# Designing a nanobody against a bacterial Smr/MutS family protein

The target is a bacterial Smr/MutS family protein, or possibly one domain of it: MDDYFDDPVPIEINGILDLHHFSPKDVKHLIGDYINECRKAGIYELRIIHGKGTGALRRTVHSLLNKSSKVRSFHLADETRGSWGATIVNLKR

The starting binder is a nanobody, numbered sequentially along its chain: QVQLVESGGGLVQPGGSLRLSCAASGITFFISYMGWYRQAPGKQRELVARSYGSDNTKYADSVKGRFTISRDNDKSTVYLQMNSLKPEDTAVYYCNIQRIFRSAGGPYESWGQGTQVTVSS

Folding the sequences together gives this model.
Amino acid sequence: MDDYFDDPVPIEINGILDLHHFSPKDVKHLIGDYINECRKAGIYELRIIHGKGTGALRRTVHSLLNKSSKVRSFHLADETRGSWGATIVNLKR
Amino acid sequence: QVQLVESGGGLVQPGGSLRLSCAASGITFFISYMGWYRQAPGKQRELVARSYGSDNTKYADSVKGRFTISRDNDKSTVYLQMNSLKPEDTAVYYCNIQRIFRSAGGPYESWGQGTQVTVSS
Repeated sequence: MDDYFDDPVPIEINGILDLHHFSPKDVKHLIGDYINECRKAGIYELRIIHGKGTGALRRTVHSLLNKSSKVRSFHLADETRGSWGATIVNLKR
Repeated sequence: QVQLVESGGGLVQPGGSLRLSCAASGITFFISYMGWYRQAPGKQRELVARSYGSDNTKYADSVKGRFTISRDNDKSTVYLQMNSLKPEDTAVYYCNIQRIFRSAGGPYESWGQGTQVTVSS
């Protein structure tokens, strides 16, 4: 009996990117490609969900956003009580 | 429009090797699963190998240890190295791309036209 291969779970181009289900090794390409797809769709405000965890994924995301020529600004979405599981990104037009 | 072009098929003796190539255009390579499927006459199309990102590969049990999928991001090309070929590997081999990001109005899966592999004693 042949096993079914795991199909990718599609992610909508709606401005929300949840990184919890992806390998950390792929985060750079996921963010870069998602930004490109959102800009093509006319979406310039994104919410990148990285979780609170140890902060490692958050720091990786922020480093990538700082380096991107397509990002105008970004900030943590929820600063109350230190619940910073997501980053809001404003893209250049 | 995504276009996939397979090449590298042919006639080979049992125990031989072939290297299939699938060149992709019209798509960002890293945001896609790329893979190889095959279909023998009278049989359903089956997964042979699939790759995504840095470390995600899957092989059919019948080809593990004999086939290797690889990719060249600069050329937007995925390869299938087929070693120790057997008559039961005879089939049309198809390249497949599945996009992880769903875009409005665009297809999320694309297939190549296929390349014939024939293993004959």

All structures here are computer models, and every effect on binding is predicted from them rather than measured.

## 1. F30S, Y52F and D55Y

The first variant combines F30S in CDR1 with Y52F and D55Y in CDR2, and the predicted effect is negative. In the starting binder, F30 rests against target H29, Y52 grazes target F22, D26 and L30, and D55 forms a salt bridge with target K25. Serine offers less nonpolar surface, and tyrosine lacks aspartate's charge. Either loss could matter, but the variant has no reliable pose to show which.

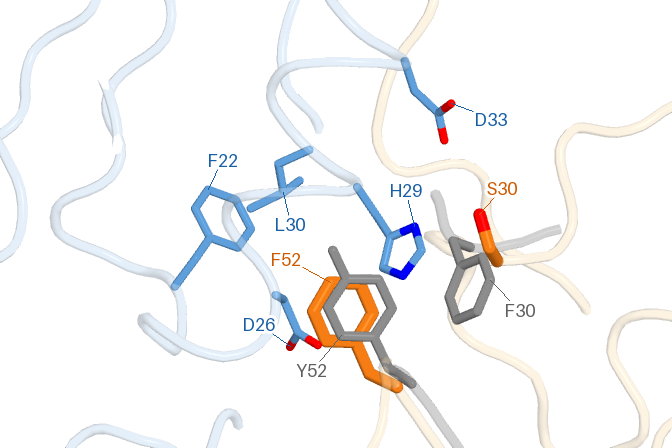
F30S and Y52F near target F22, D26, H29, L30 and D33, with old side chains in gray, new ones in orange and target residues in blue. Throughout, dashed lines are the polar contacts of just the one model drawn; the text goes by what most predictions agree on, which may be fewer bonds.

## 2. Q98V, I100F and F101L

Changing CDR3 with Q98V, I100F and F101L is predicted to be harmful. Binder Q98 originally only brushes target D7, whereas I100 touches target P8, I11 and F22, and F101 sits among target I11, I13, L30, D33 and Y34. The new residues are all hydrophobic, so shape may matter here as well as oiliness, although their placement is too uncertain to tell.

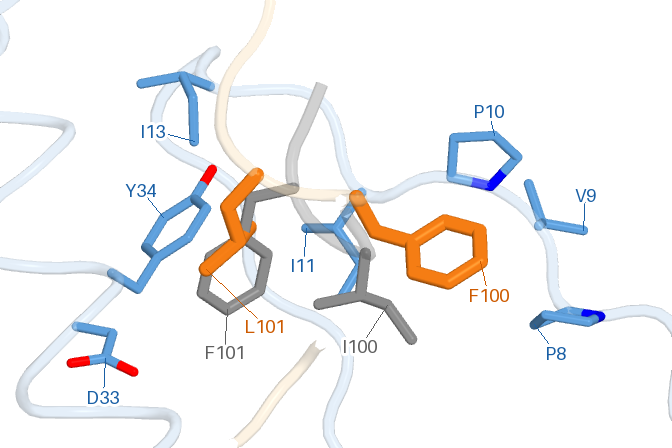
F101L and I100F near target P8, V9, P10, I11, I13, D33 and Y34.

## 3. R50F, Y52N and K58R

For R50F, Y52N and K58R, all in CDR2, the predicted effect is negative. Binder R50 gives up a salt bridge to target D7 and contact with F5, leaving a phenylalanine that just reaches target P8. The shorter N52 finds no lasting partner, while R58 trades target F5 for a salt bridge with D6. That new charge pair evidently does not make up for the rest.

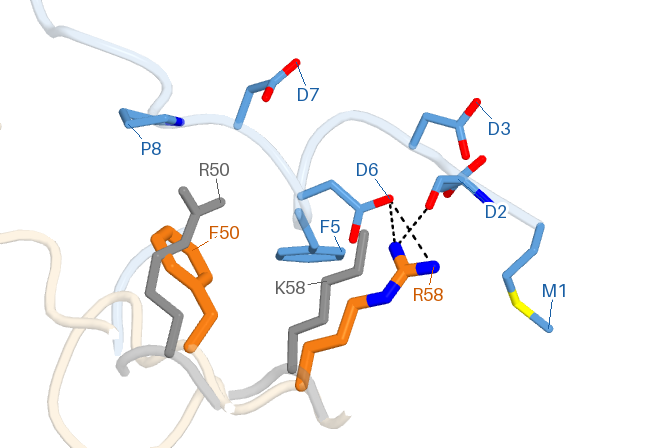
K58R and R50F near target M1, D2, D3, F5, D6, D7 and P8, with the old binder overlaid on the new pose.

## 4. Y33N and K58R

Pairing Y33N in CDR1 with K58R is predicted to be harmless, but brings no gain. Binder N33 touches target P8 as the tyrosine did. R58 keeps the lysine's contact with target F5 and adds a salt bridge to D6. An exposed charge pair may be worth little, or the changes may offset each other.

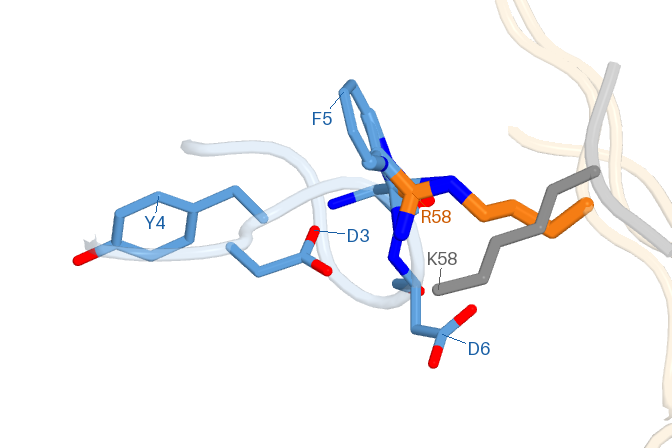
K58R beside target D3, Y4, F5 and D6.

## 5. G106S

The predicted effect of G106S in CDR3 is neutral. Neither glycine nor serine makes lasting contact with the target, which probably explains the tolerance. The starting sequence remains the best design so far.

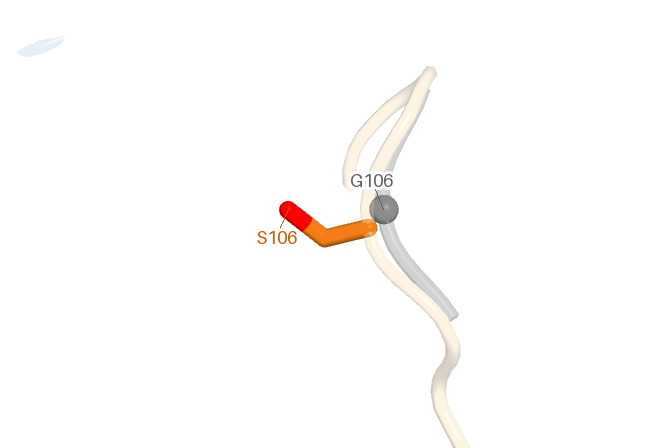
G106S, with no target residue near enough to be drawn.

## 6. T28S, I100L and A104P

T28S in CDR1, with I100L and A104P in CDR3, is predicted to be helpful. Where binder T28 leaned on target D33, serine forms a hydrogen bond to it. L100 loses target P8 but keeps I11 and F22, including the backbone hydrogen bonding with I11. Binder position 104 stays clear of the target, though proline may stiffen the loop. The contributions cannot be separated, and all three changes are carried forward.

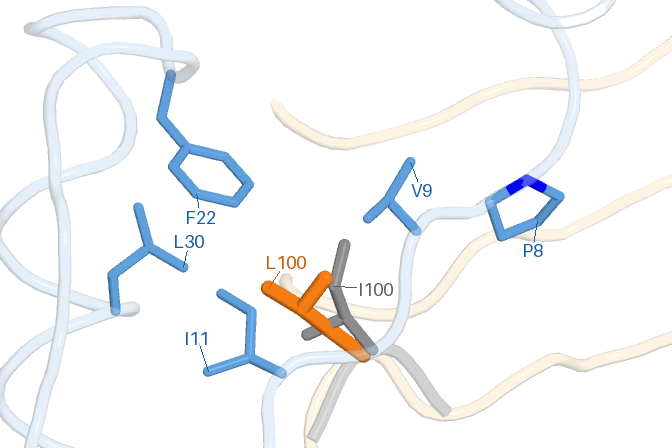
I100L among target P8, V9, I11, F22 and L30.

## 7. G53M

With G53M alone in CDR2, the predicted effect is positive. Binder G53 hardly reaches target D26, whereas methionine lies against target F22, D26 and L30. Its flexible, nonpolar side chain probably covers hydrophobic surface that glycine left open. M53 joins the best design so far.

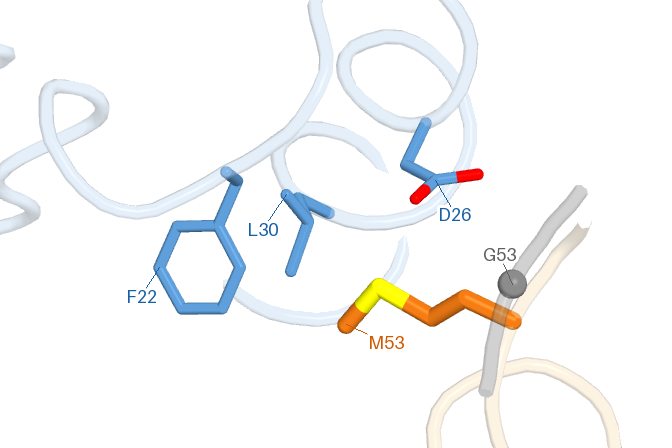
G53M beside target F22, D26 and L30.

## 8. Y52W, S54K and L100Y

This variant introduces Y52W, S54K and L100Y, and is predicted to be harmful. Binder W52 reaches target P8 and F22, where tyrosine had no persistent contact. Y100 extends the leucine's reach to target P8, V9 and P10 and hydrogen-bonds to the V9 backbone.

However, binder K54 loses the serine's hydrogen bond to target D26 and its contact with K25, whose positive charge may repel it. Binder M53 also loses target L30. The added aromatic surface apparently does not outweigh these disruptions.

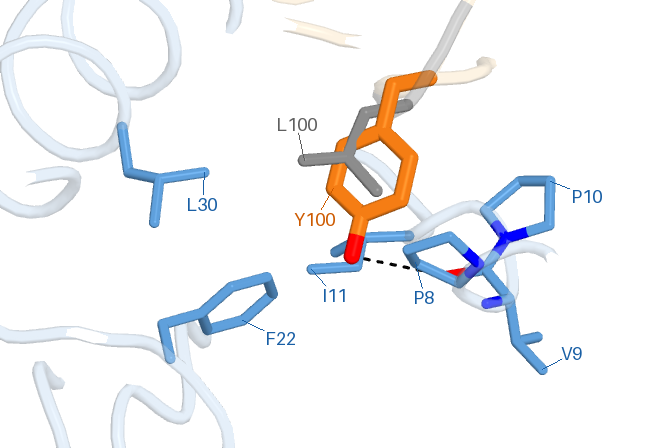
L100Y among target P8, V9, P10, I11, F22 and L30.

## 9. I31T, R50S and Y52F

I31T in CDR1, together with R50S and Y52F, is predicted to be helpful. Binder T31 keeps the isoleucine's contacts with target H29, L30 and D33 and adds hydrogen bonding to D33, so its mixed polar and nonpolar character seems to suit this helix. F52 settles against target F22.

Binder S50 merely skims target F5, giving up the arginine's salt bridge to D7 and hydrogen bond to the D6 backbone. Those links are therefore dispensable in this combination. All three changes are kept, including Y52F, which fared differently with its partners in variant 1.

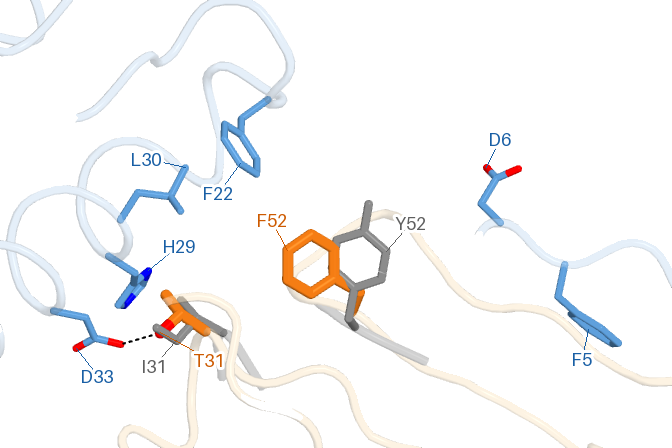
I31T and Y52F near target F5, D6, F22, H29, L30 and D33.

## 10. F30I and G106S

Combining F30I with G106S has a positive predicted effect. Binder I30 touches target H29 as phenylalanine did, and position 106 remains away from the target. Because G106S was neutral alone, F30I is the likelier contributor, but that test used an earlier design and the contacts offer no clear explanation. Both changes are carried forward.

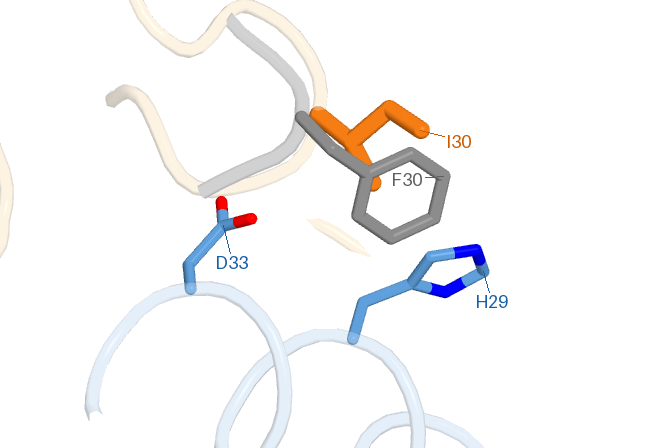
F30I beside target H29 and D33.

## 11. Q98S and F101R

Q98S and F101R together are predicted to be very harmful. In the best design so far, binder Q98 touches target P8, and F101 nestles among target I11, I13, L17, L30, D33, Y34 and E37. Serine loses P8, and arginine only grazes I11. The binder shifts, and its salt bridges from D55 to target K25 and from K58 to target D6 disappear. Placing a charge in a largely hydrophobic pocket is a plausible cause, though Q98S may contribute.

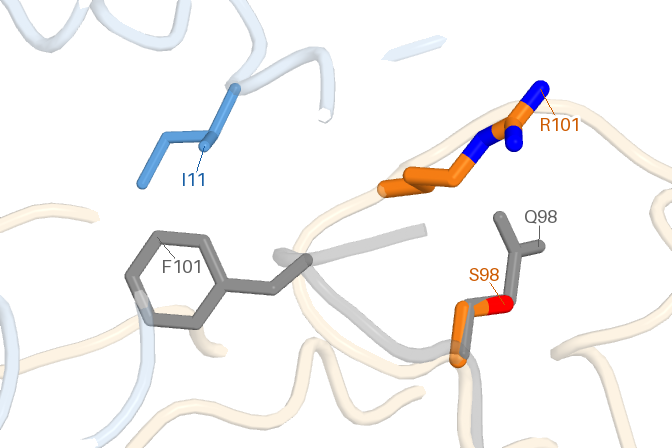
F101R and Q98S with target I11, showing the old binder overlaid on the new pose.

## 12. S28A

S28A is predicted to be harmless. By now binder S28 only brushes target D33 and E37, and alanine still brushes D33, so the hydroxyl appears to add little. With nothing gained, serine stays.

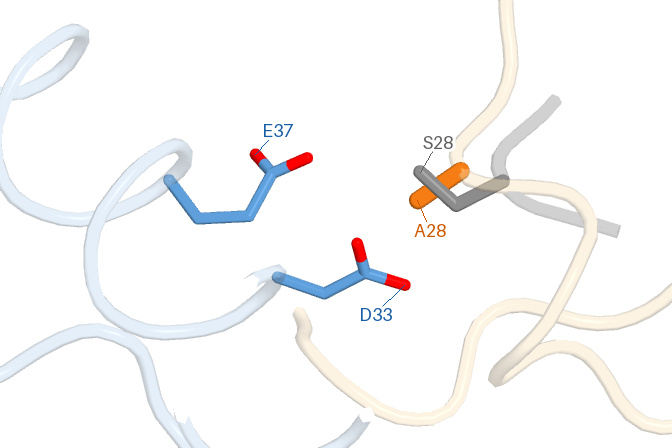
S28A near target D33 and E37.

## 13. K58H

For K58H, the predicted effect is negligible. The binder exchanges the lysine's salt bridge to target D6 for a histidine hydrogen bond to the backbone of target Y4. As in variant 4, a charge pair with D6 seems to make little difference, and K58 is retained.

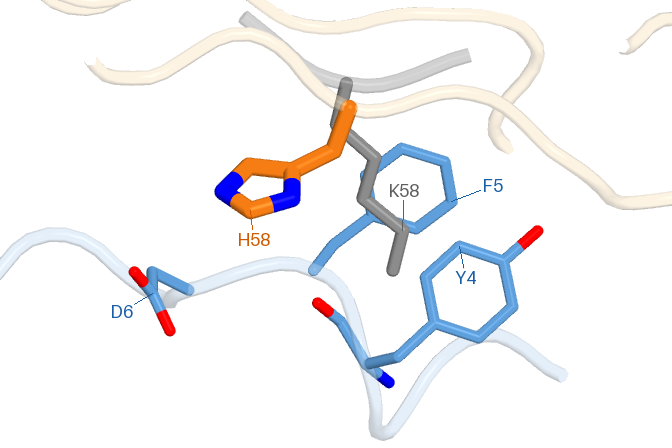
K58H beside target Y4, F5 and D6.

## 14. S28A, F101Y and R102E

When S28A is combined with F101Y and R102E, the predicted effect is negative. Binder A28 again just reaches target D33 and was harmless alone, which points to the CDR3 changes. Y101 keeps most of the phenylalanine's neighbors, but its side-chain contact with target L30 gives way to a hydrogen bond to that residue's backbone.

Binder E102 keeps the arginine's contact with target P10 and backbone bonding with I11, but loses the backbone bond to I13. It also brings negative charge close to target E12. Either CDR3 change could account for the decline.

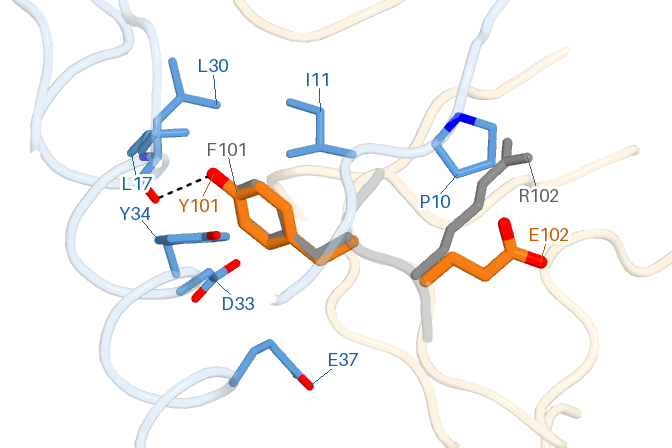
F101Y and R102E near target P10, I11, L17, L30, D33, Y34 and E37.

## 15. S28G, L100F and F101Y

The combination of S28G, L100F and F101Y is predicted to be strongly harmful. Binder G28 loses the serine's faint contacts. F100 preserves the leucine's interactions and also reaches target L30. Y101 again bonds to the backbone of target L30, but no longer lies against L17, L30 or E37. The neighboring enlarged side chains may crowd each other and unseat position 101, although none of these changes is tested alone.

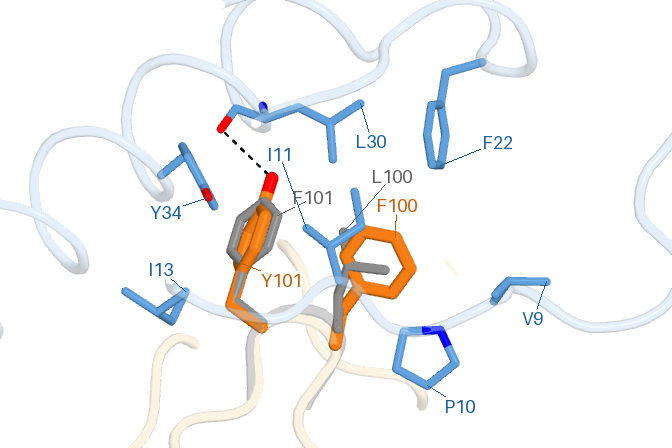
F101Y and L100F among target V9, P10, I11, I13, F22, L30 and Y34.

## 16. F52H, D55E and L100I

F52H, D55E and L100I give a negative predicted effect. Binder H52, more polar than phenylalanine, loses contact with target F22. E55 keeps the aspartate's charge but not its salt bridge to target K25, perhaps because it is longer. I100 retains the leucine's contacts with target I11 and F22, so the visible losses lie in CDR2.

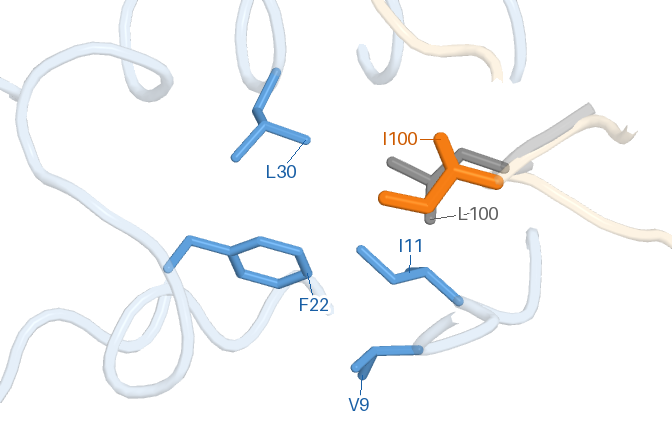
L100I near target V9, I11, F22 and L30.

## What the predictions favor

The best design overall is variant 10, which carries T28S, F30I, I31T, R50S, Y52F, G53M, I100L, A104P and G106S. It is predicted to be far better than the starting binder, and its interface is modelled with confidence.

Its sequence is: QVQLVESGGGLVQPGGSLRLSCAASGISFITSYMGWYRQAPGKQRELVASSFMSDNTKYADSVKGRFTISRDNDKSTVYLQMNSLKPEDTAVYYCNIQRLFRSPGSPYESWGQGTQVTVSS

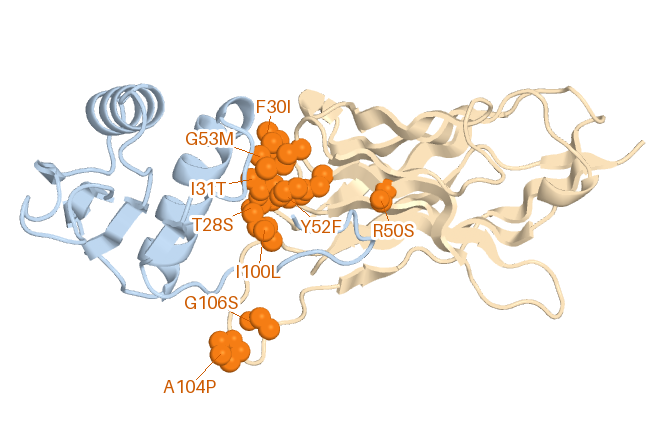
The final complex, with the target in pale blue, the binder in pale orange and side chains that differ from the start as orange spheres.

The predictions favor a hydrophobic core of the right shape. Binder F101 occupies the pocket around target I11, I13, L17, L30 and Y34, while the backbone of binder L100 and R102 pairs with that of target I11 and I13. Binder L100, F52 and M53 cover the adjoining surface around target F22 and L30. Methionine at 53 is the only gain traced to a single change.

Around this core, the favored side chains are mostly short and polar: binder T31 bonds to target D33, S54 to target D26, and D55 to target K25. Binder I30 supplies nonpolar contact with target H29, and Y33 and Q98 rest against target P8. Binder positions 28 and 58 tolerate some variation, and salt bridges to target D6 and D7 appear optional.

The changes to avoid are replacing binder F101, putting an aromatic ring at 100, and disturbing S54 or D55. Every variant that does so is predicted to be worse, although each also carries other changes.